# Nanobody variants against MG376

A phenylalanine on a helix sits amid the binding site on MG376, an uncharacterized protein from Mycoplasma genitalium, with glutamates and glutamines close by.

Target sequence: MLNCVFLEGEIESTKWSHKKTGFLVTIKQKRLFGERSFTDFFVFYANGQLAFELEAYTQKFKTISIEGILRTYLEKRSGIWKTTIEVVKIMKPNSKVMIDYQES

Starting nanobody: DVQLVESGGGLVQAGGSLRLSCAASGFTFSSYYMLWGRQAPGKGREWVSFINPDGSRTAYASSVKGRFTISRDNAKNTLYLQMNNLKPEDTALYYCAKLDFEDSRNLSYSWGQGTQVTVSS

The predicted pose of the binder on its target:
């Protein structure tokens, strides 16, 4: 079954999970649509070895590119399925990429 | 010239303990994430534990968590692995490594030569 995500963006924030087993990275992407600007925020995470690699990378560079997979969990309080992004690999960045939407 | 020299390996009975050391030179040790990896005969190299530059954060592979403790002494440029309650499946060549970045911003590792740990049943 196909499940793959490729994301690149500016690192907005980072944190370790409450249990300190996972490292979370929030990136932002700016989109231009005419004179309007939109900003998307994406959160992805890793555990174990890749968590430390992510931490080291994000302390040294301001942008990051990743390959990941979509994961879900059931939020018990709401009964709603939530989607998260688990990192599989830190990729060579394609620096200075701007996503420019011409339509919606 | 980066050098990582592991020592402290040996033969030990199951349930025993060993302390591994890694002497580092040729780089600013306190600025780098460090790790221990291991390689059992006929298998690929696997990570064992990570430590951040100031030693305040560590992580462990699930197979060693609660038994192994990574630490570092930045004044002595030395990385340590305390291994307790050793099991036959811990038998491997143990390597210390330095996390690096290549020119293309790819992650890479600089590895030592390794020290053999053999755990008899």
């Amino acid at each position: 079954m196909l499940n793959c995500v490729f994301l690149e963006g500016e690192i907005e924030s980072t944190k370790w999970s409450h249990k300190k087993t996972g490292f979370l990275v929030t990136i932002k992407q700016k989109r231009l649509f005419g004179e309007r600007s939109f900003t998307d925020f994406f959160v992805f995470y890793a555990n174990g070895q890749l968590a430390f690699e992510l931490e080291a990378y994000t302390q040294k560079f301001k942008t990051i590119s990743i390959e990941g997979i979509l994961r879900t969990y059931l939020e018990k309080r709401s009964g709603i399925w939530k989607t998260t992004i688990e990192v599989v690999k830190i990729m060579k960045p394609n620096s200075k990429v701007m996503i420019d939407y011409q339509e919606s | 010239d980066v050098q990582l020299v592991e020592s402290g390996g040996g033969l030990v009975q199951a349930g025993g303990s060993l302390r591994l050391s890694c002497a580092a030179s040729g780089f600013t040790f306190s600025s780098y994430y460090m790790l221990w990896g291991r390689q059992a005969p006929g298998k690929g190299r696997e990570w064992v534990s990570f430590i951040n530059p100031d030693g305040s954060r560590t992580a462990y592979a699930s197979s060693v968590k609660g038994r192994f403790t990574i630490s570092r002494d930045n004044a002595k440029n030395t990385l340590y692995l305390q291994m307790n309650n050793l099991k036959p499946e811990d038998t491997a060549l143990y390597y210390c490594a330095k996390l690096d970045f290549e020119d293309s911003r790819n992650l890479s590792y600089s590895w030592g030569q390794g020290t053999q740990v053999t755990v008899s049943s």

All structures and outcomes here are computed, so they describe modelled interfaces that no experiment has checked. Numbering runs sequentially along each chain, without an antibody scheme. Each variant is compared with the working design, the best so far.

## 1. Ile51 to Tyr and Tyr109 to Thr

Changing binder Ile51 to Tyr and Tyr109 to Thr sends computed binding sharply down. Ile51, in CDR2, only grazes target Phe52, whereas Tyr109, in CDR3, hydrogen-bonds to target Gln49 and Glu53. Threonine may be too short to reach those partners, but the variant has no reliable pose, and neither change can be blamed alone.

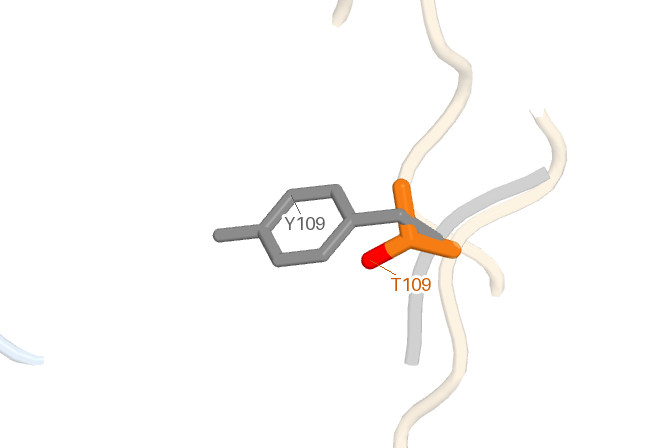
Tyr109 to Thr, with the old binder overlaid on the new pose, shows the old side chain in gray and the new in orange; target residues, blue elsewhere, are too distant to draw. In every panel, a dashed line is a polar contact in that particular model; a bond that most other predictions lack is treated as absent in the text.

## 2. Tyr109 to Arg

With binder Tyr109 changed to Arg, the variant underperforms badly in silico. Arginine could in principle replace the tyrosine's hydrogen bonds to target Gln49 and Glu53, yet no trustworthy pose emerges. Both variants lacking Tyr109 fare poorly, which suggests that its rigid ring matters.

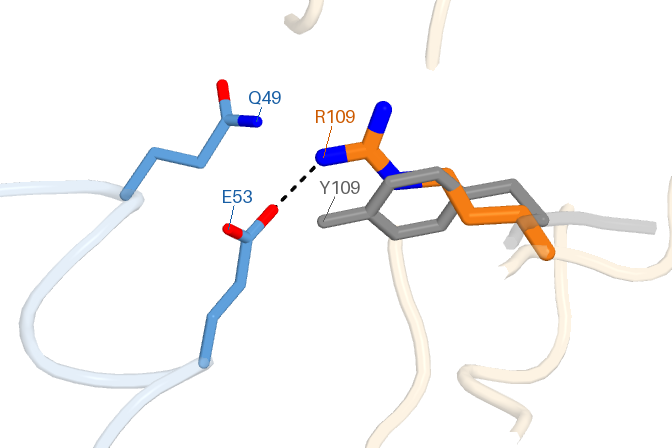
Tyr109 to Arg is shown with target Gln49 and Glu53.

## 3. Arg57 to Val and Thr58 to Met

Together, Arg57 to Val and Thr58 to Met in CDR2 are predicted to diminish binding. Arg57 lies against target Trp16 and Phe52, despite the nearby positive charge of target Lys20, while Thr58 hardly meets Phe52. Losing arginine's long side chain may cost more than relieving the repulsion gains, though the uncertain pose and paired changes leave this open.

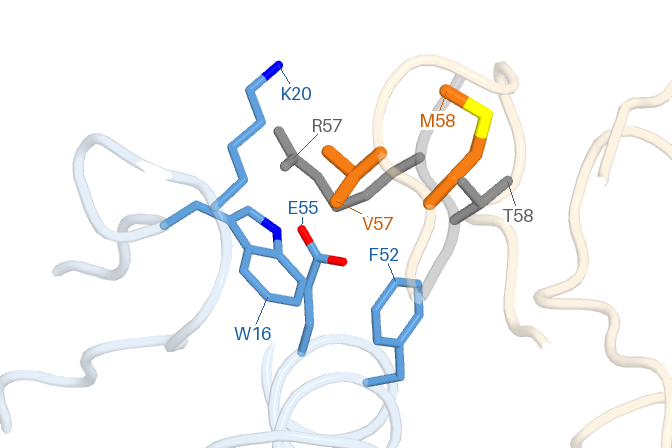
Arg57 to Val and Thr58 to Met appear with target Trp16, Lys20, Phe52 and Glu55.

## 4. Arg105 to Asn

Arg105 to Asn, in CDR3, leaves predicted affinity about level. Arginine rests on target Phe61 and Pro93 and hydrogen-bonds to the backbone of Thr63. Asparagine keeps the Phe61 contact and makes a backbone hydrogen bond with target Tyr57, which may offset the losses. The working design keeps Arg105.

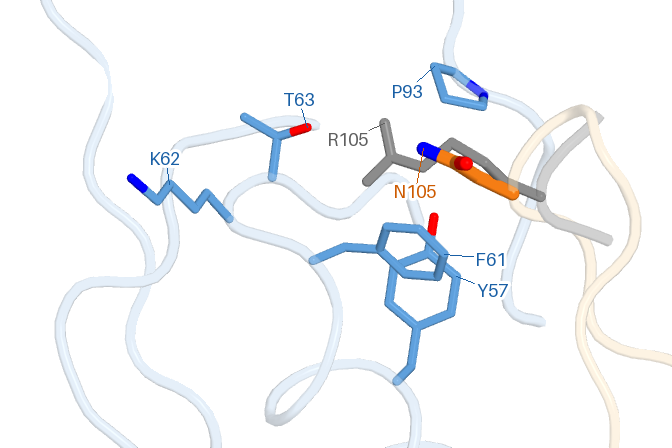
Arg105 to Asn is drawn with target Tyr57, Phe61, Thr63 and Pro93.

## 5. Phe50 to Val

Changing Phe50 to Val in CDR2 is predicted to boost binding. The phenylalanine contacts target Gln49 and Phe52, while valine touches only Phe52. However, binder Leu35 now meets target Gln49, binder Asn52 meets target Phe52, and binder Tyr109 packs against target Glu53. A smaller hydrophobic side chain probably lets its neighbours settle closer to the helix. Val50 is carried forward.

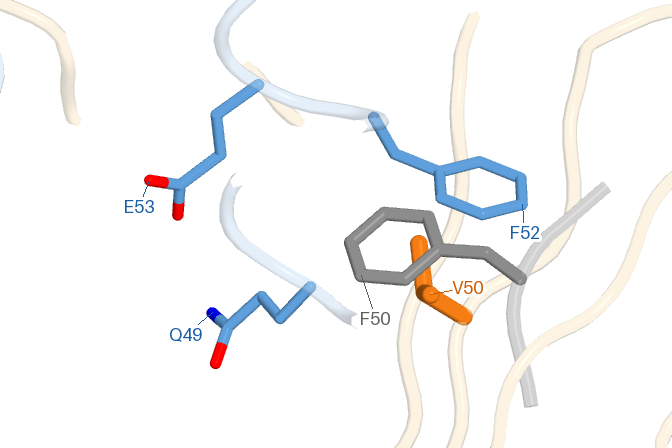
Phe50 to Val is shown with target Gln49, Phe52 and Glu53.

## 6. Ala59 to Leu

Ala59 to Leu, in CDR2, is far inferior by the score. Leucine keeps alanine's contacts with target Gly48 and Phe52 and adds Trp16. Elsewhere, binder Arg57 gains a salt bridge to target Glu55, but binder Trp47, Asn52 and Arg105 lose their packing against target Gly48, Phe52 and Phe61, respectively. In this setting the added bulk seems to shift the binder unfavorably, and Ala59 stays.

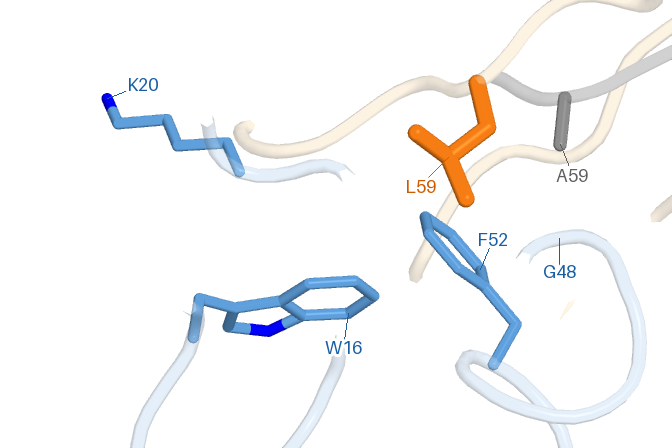
Ala59 to Leu appears with target Trp16, Lys20, Gly48 and Phe52.

## 7. Asn106 to Asp

Computed binding hardly moves when Asn106 changes to Asp in CDR3. Both side chains lie against target Lys92, and aspartate adds a salt bridge to it. The cost of stripping water from the charges may cancel their attraction. Asn106 is retained.

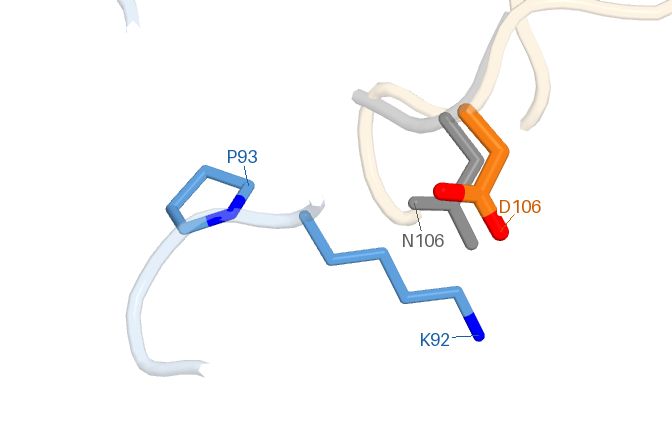
Asn106 to Asp is drawn with target Lys92 and Pro93.

## 8. Tyr33 to Thr and Ala59 to Leu

Combining Tyr33 to Thr in CDR1 with Ala59 to Leu in CDR2 outperforms the working design in silico. Tyr33 covers target Phe52, Glu55 and Ala56 and hydrogen-bonds to Glu55 and Gln59; threonine keeps only Phe52. Leu59 contacts target Gly48, Gln49 and Phe52. Binder Asn52 gains a hydrogen bond to target Glu55, and binder Asp100 a salt bridge to target Lys60.

This variant differs from variant 6 only at position 33, so Thr33 rescues the leucine-bearing design, perhaps by giving the binder room to reseat. Thr33 without Leu59 is untested. Both changes are carried forward.

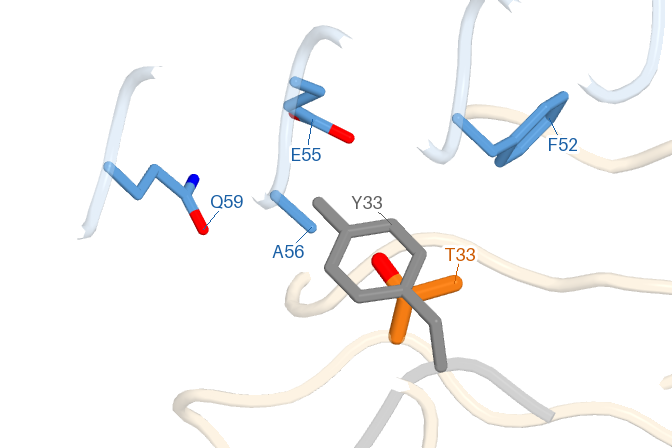
Tyr33 to Thr is shown with target Phe52, Glu55, Ala56 and Gln59.

## 9. Asn52 to Lys

Predicted affinity is much lower after Asn52 changes to Lys in CDR2. Asparagine sits against target Phe52 and hydrogen-bonds to Glu55, whereas the lysine variant cannot be placed with confidence. Although its charge complements the glutamate, lysine may be too long for this spot.

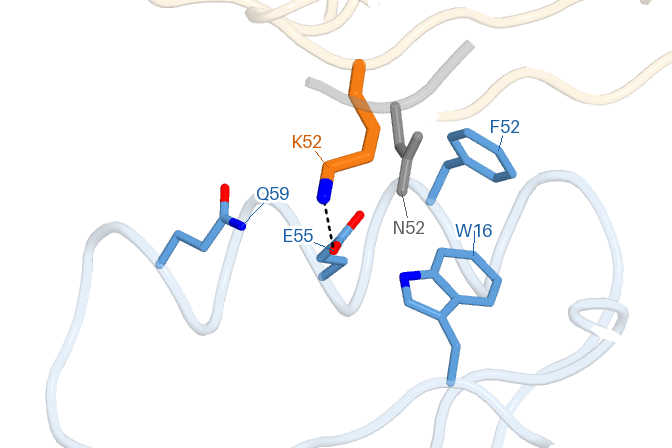
Asn52 to Lys appears with target Trp16, Phe52, Glu55 and Gln59.

## 10. Arg105 to Tyr

The binder's Arg105 to Tyr variant underperforms in silico. Arginine here hydrogen-bonds to target Tyr57 and the Thr63 backbone while contacting Phe61, Pro93 and Met98. Tyrosine lies against target Met91, Lys92, Pro93 and Met98, without those bonds. The tolerated asparagine of variant 4 has both a hydrogen bond and the Phe61 contact, so these may matter more than charge.

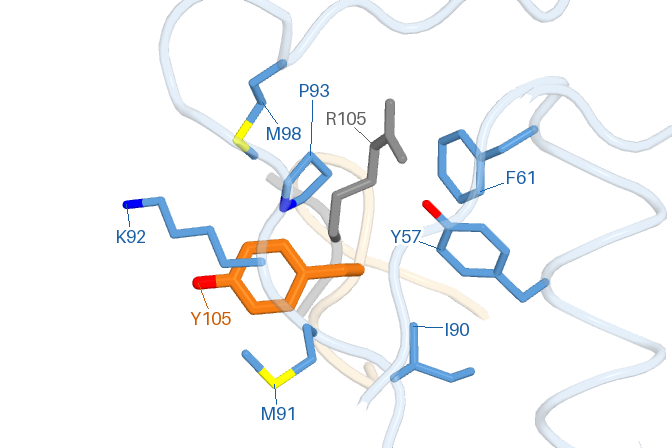
Arg105 to Tyr is drawn with target Tyr57, Phe61, Met91, Lys92, Pro93 and Met98.

## 11. Glu102 to Asp

With Glu102 changed to Asp in CDR3, computed binding goes up. Either residue only brushes target Phe61. Binder Arg57 and Tyr109 lose hydrogen bonds to target Ser17 and Gln49, respectively, and binder Phe101 loses its packing against target Glu53. The contacts do not explain the gain. Asp102 joins the working design.

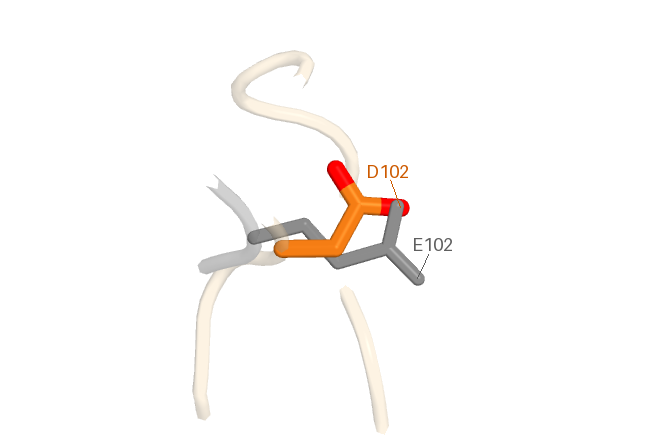
Glu102 to Asp is shown with no target residue near enough to draw.

## 12. Leu107 to Tyr

Leu107 to Tyr, in CDR3, is predicted to diminish binding. Both residues pack against target Glu53, and tyrosine adds a hydrogen bond to it. Meanwhile, binder Thr33 loses its packing against target Phe52, and binder Asn106 its hydrogen bond to target Lys92. The larger ring may gain a local bond at the expense of the wider fit.

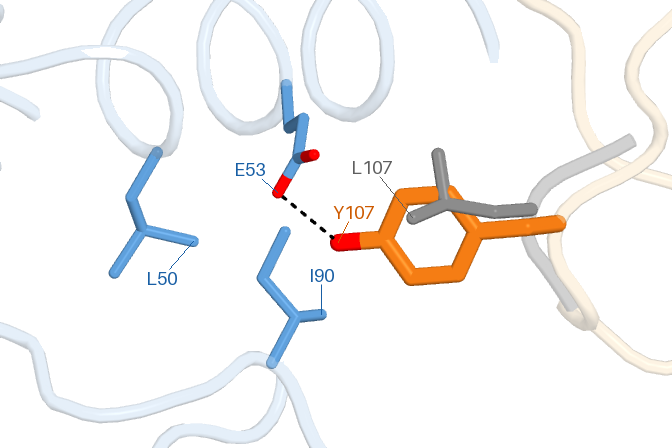
Leu107 to Tyr appears with target Leu50, Glu53 and Ile90.

## 13. Thr58 to Ile

Thr58 to Ile, in CDR2, is about equal by the score. Both side chains make only glancing contact with target Phe52, which probably explains the tolerance. The working design keeps Thr58.

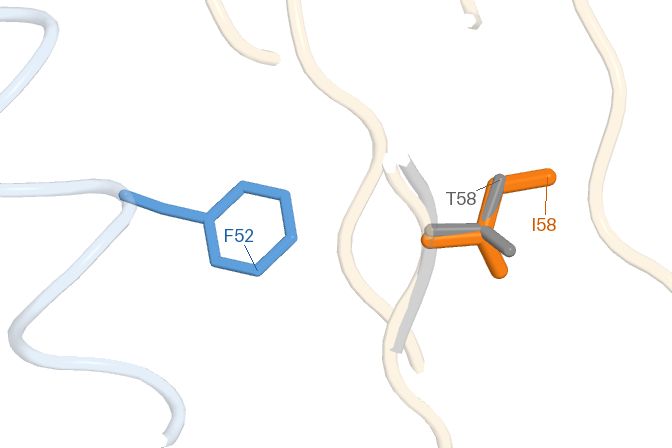
Thr58 to Ile is drawn with target Phe52.

## 14. Ser104 to Asp

Changing Ser104 to Asp in CDR3 leaves predicted affinity essentially unchanged. Like serine, aspartate scarcely reaches target Lys92, and binder Asn106 loses its hydrogen bond to that lysine. The new charge seems too peripheral to help, and Ser104 stays.

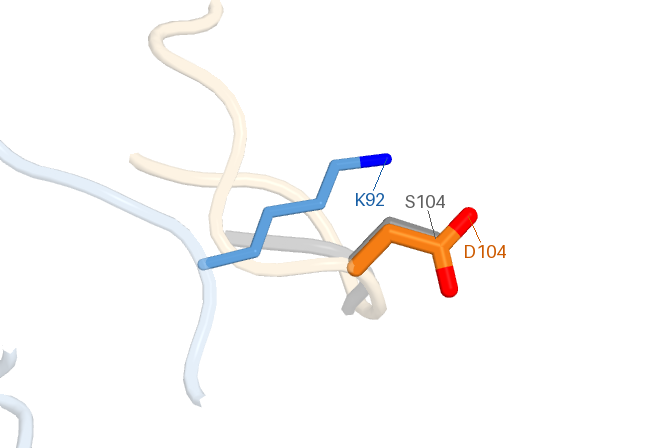
Ser104 to Asp is shown with target Lys92.

## What the target wants

The best design is variant 11, which carries Thr33, Val50, Leu59 and Asp102. It far outperforms the start in silico, and its interface is predicted with confidence.

Final nanobody: DVQLVESGGGLVQAGGSLRLSCAASGFTFSSYTMLWGRQAPGKGREWVSVINPDGSRTLYASSVKGRFTISRDNAKNTLYLQMNNLKPEDTALYYCAKLDFDDSRNLSYSWGQGTQVTVSS

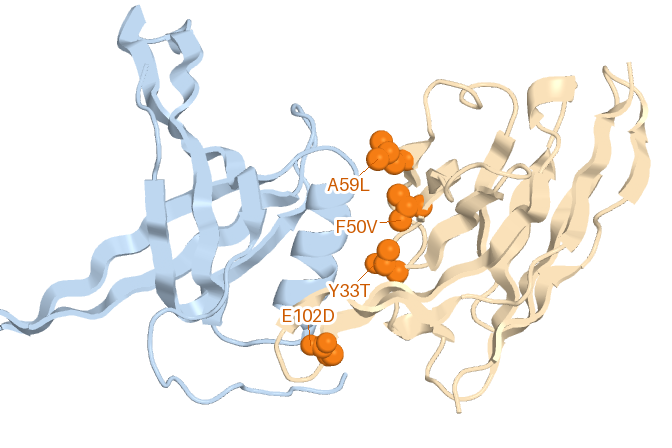
The final complex shows the target in pale blue, the binder in pale orange and the side chains that differ from the start as orange spheres.

The predictions favor surrounding target Phe52 with compact binder residues, namely Val50, Thr33 paired with Leu59, and an Asn52 that hydrogen-bonds to target Glu55. The long side chain of binder Arg57 spans target Trp16 and Phe52.

In CDR3, they favor a hydrogen-bonding residue at 105, leucine over tyrosine at 107 and, for unclear reasons, aspartate at 102. Binder Tyr109 looks worth keeping, although its hydrogen bonds are absent from the final model. Binder Phe101 covers target Ala56, Tyr57 and Phe61, and binder Asp100 pairs with target Lys60, but neither is varied.

The predictions disfavor binder Phe50, Lys52, Tyr105, Arg109, and Leu59 alongside Tyr33. Acidic residues added near target Lys92 bring no computed benefit.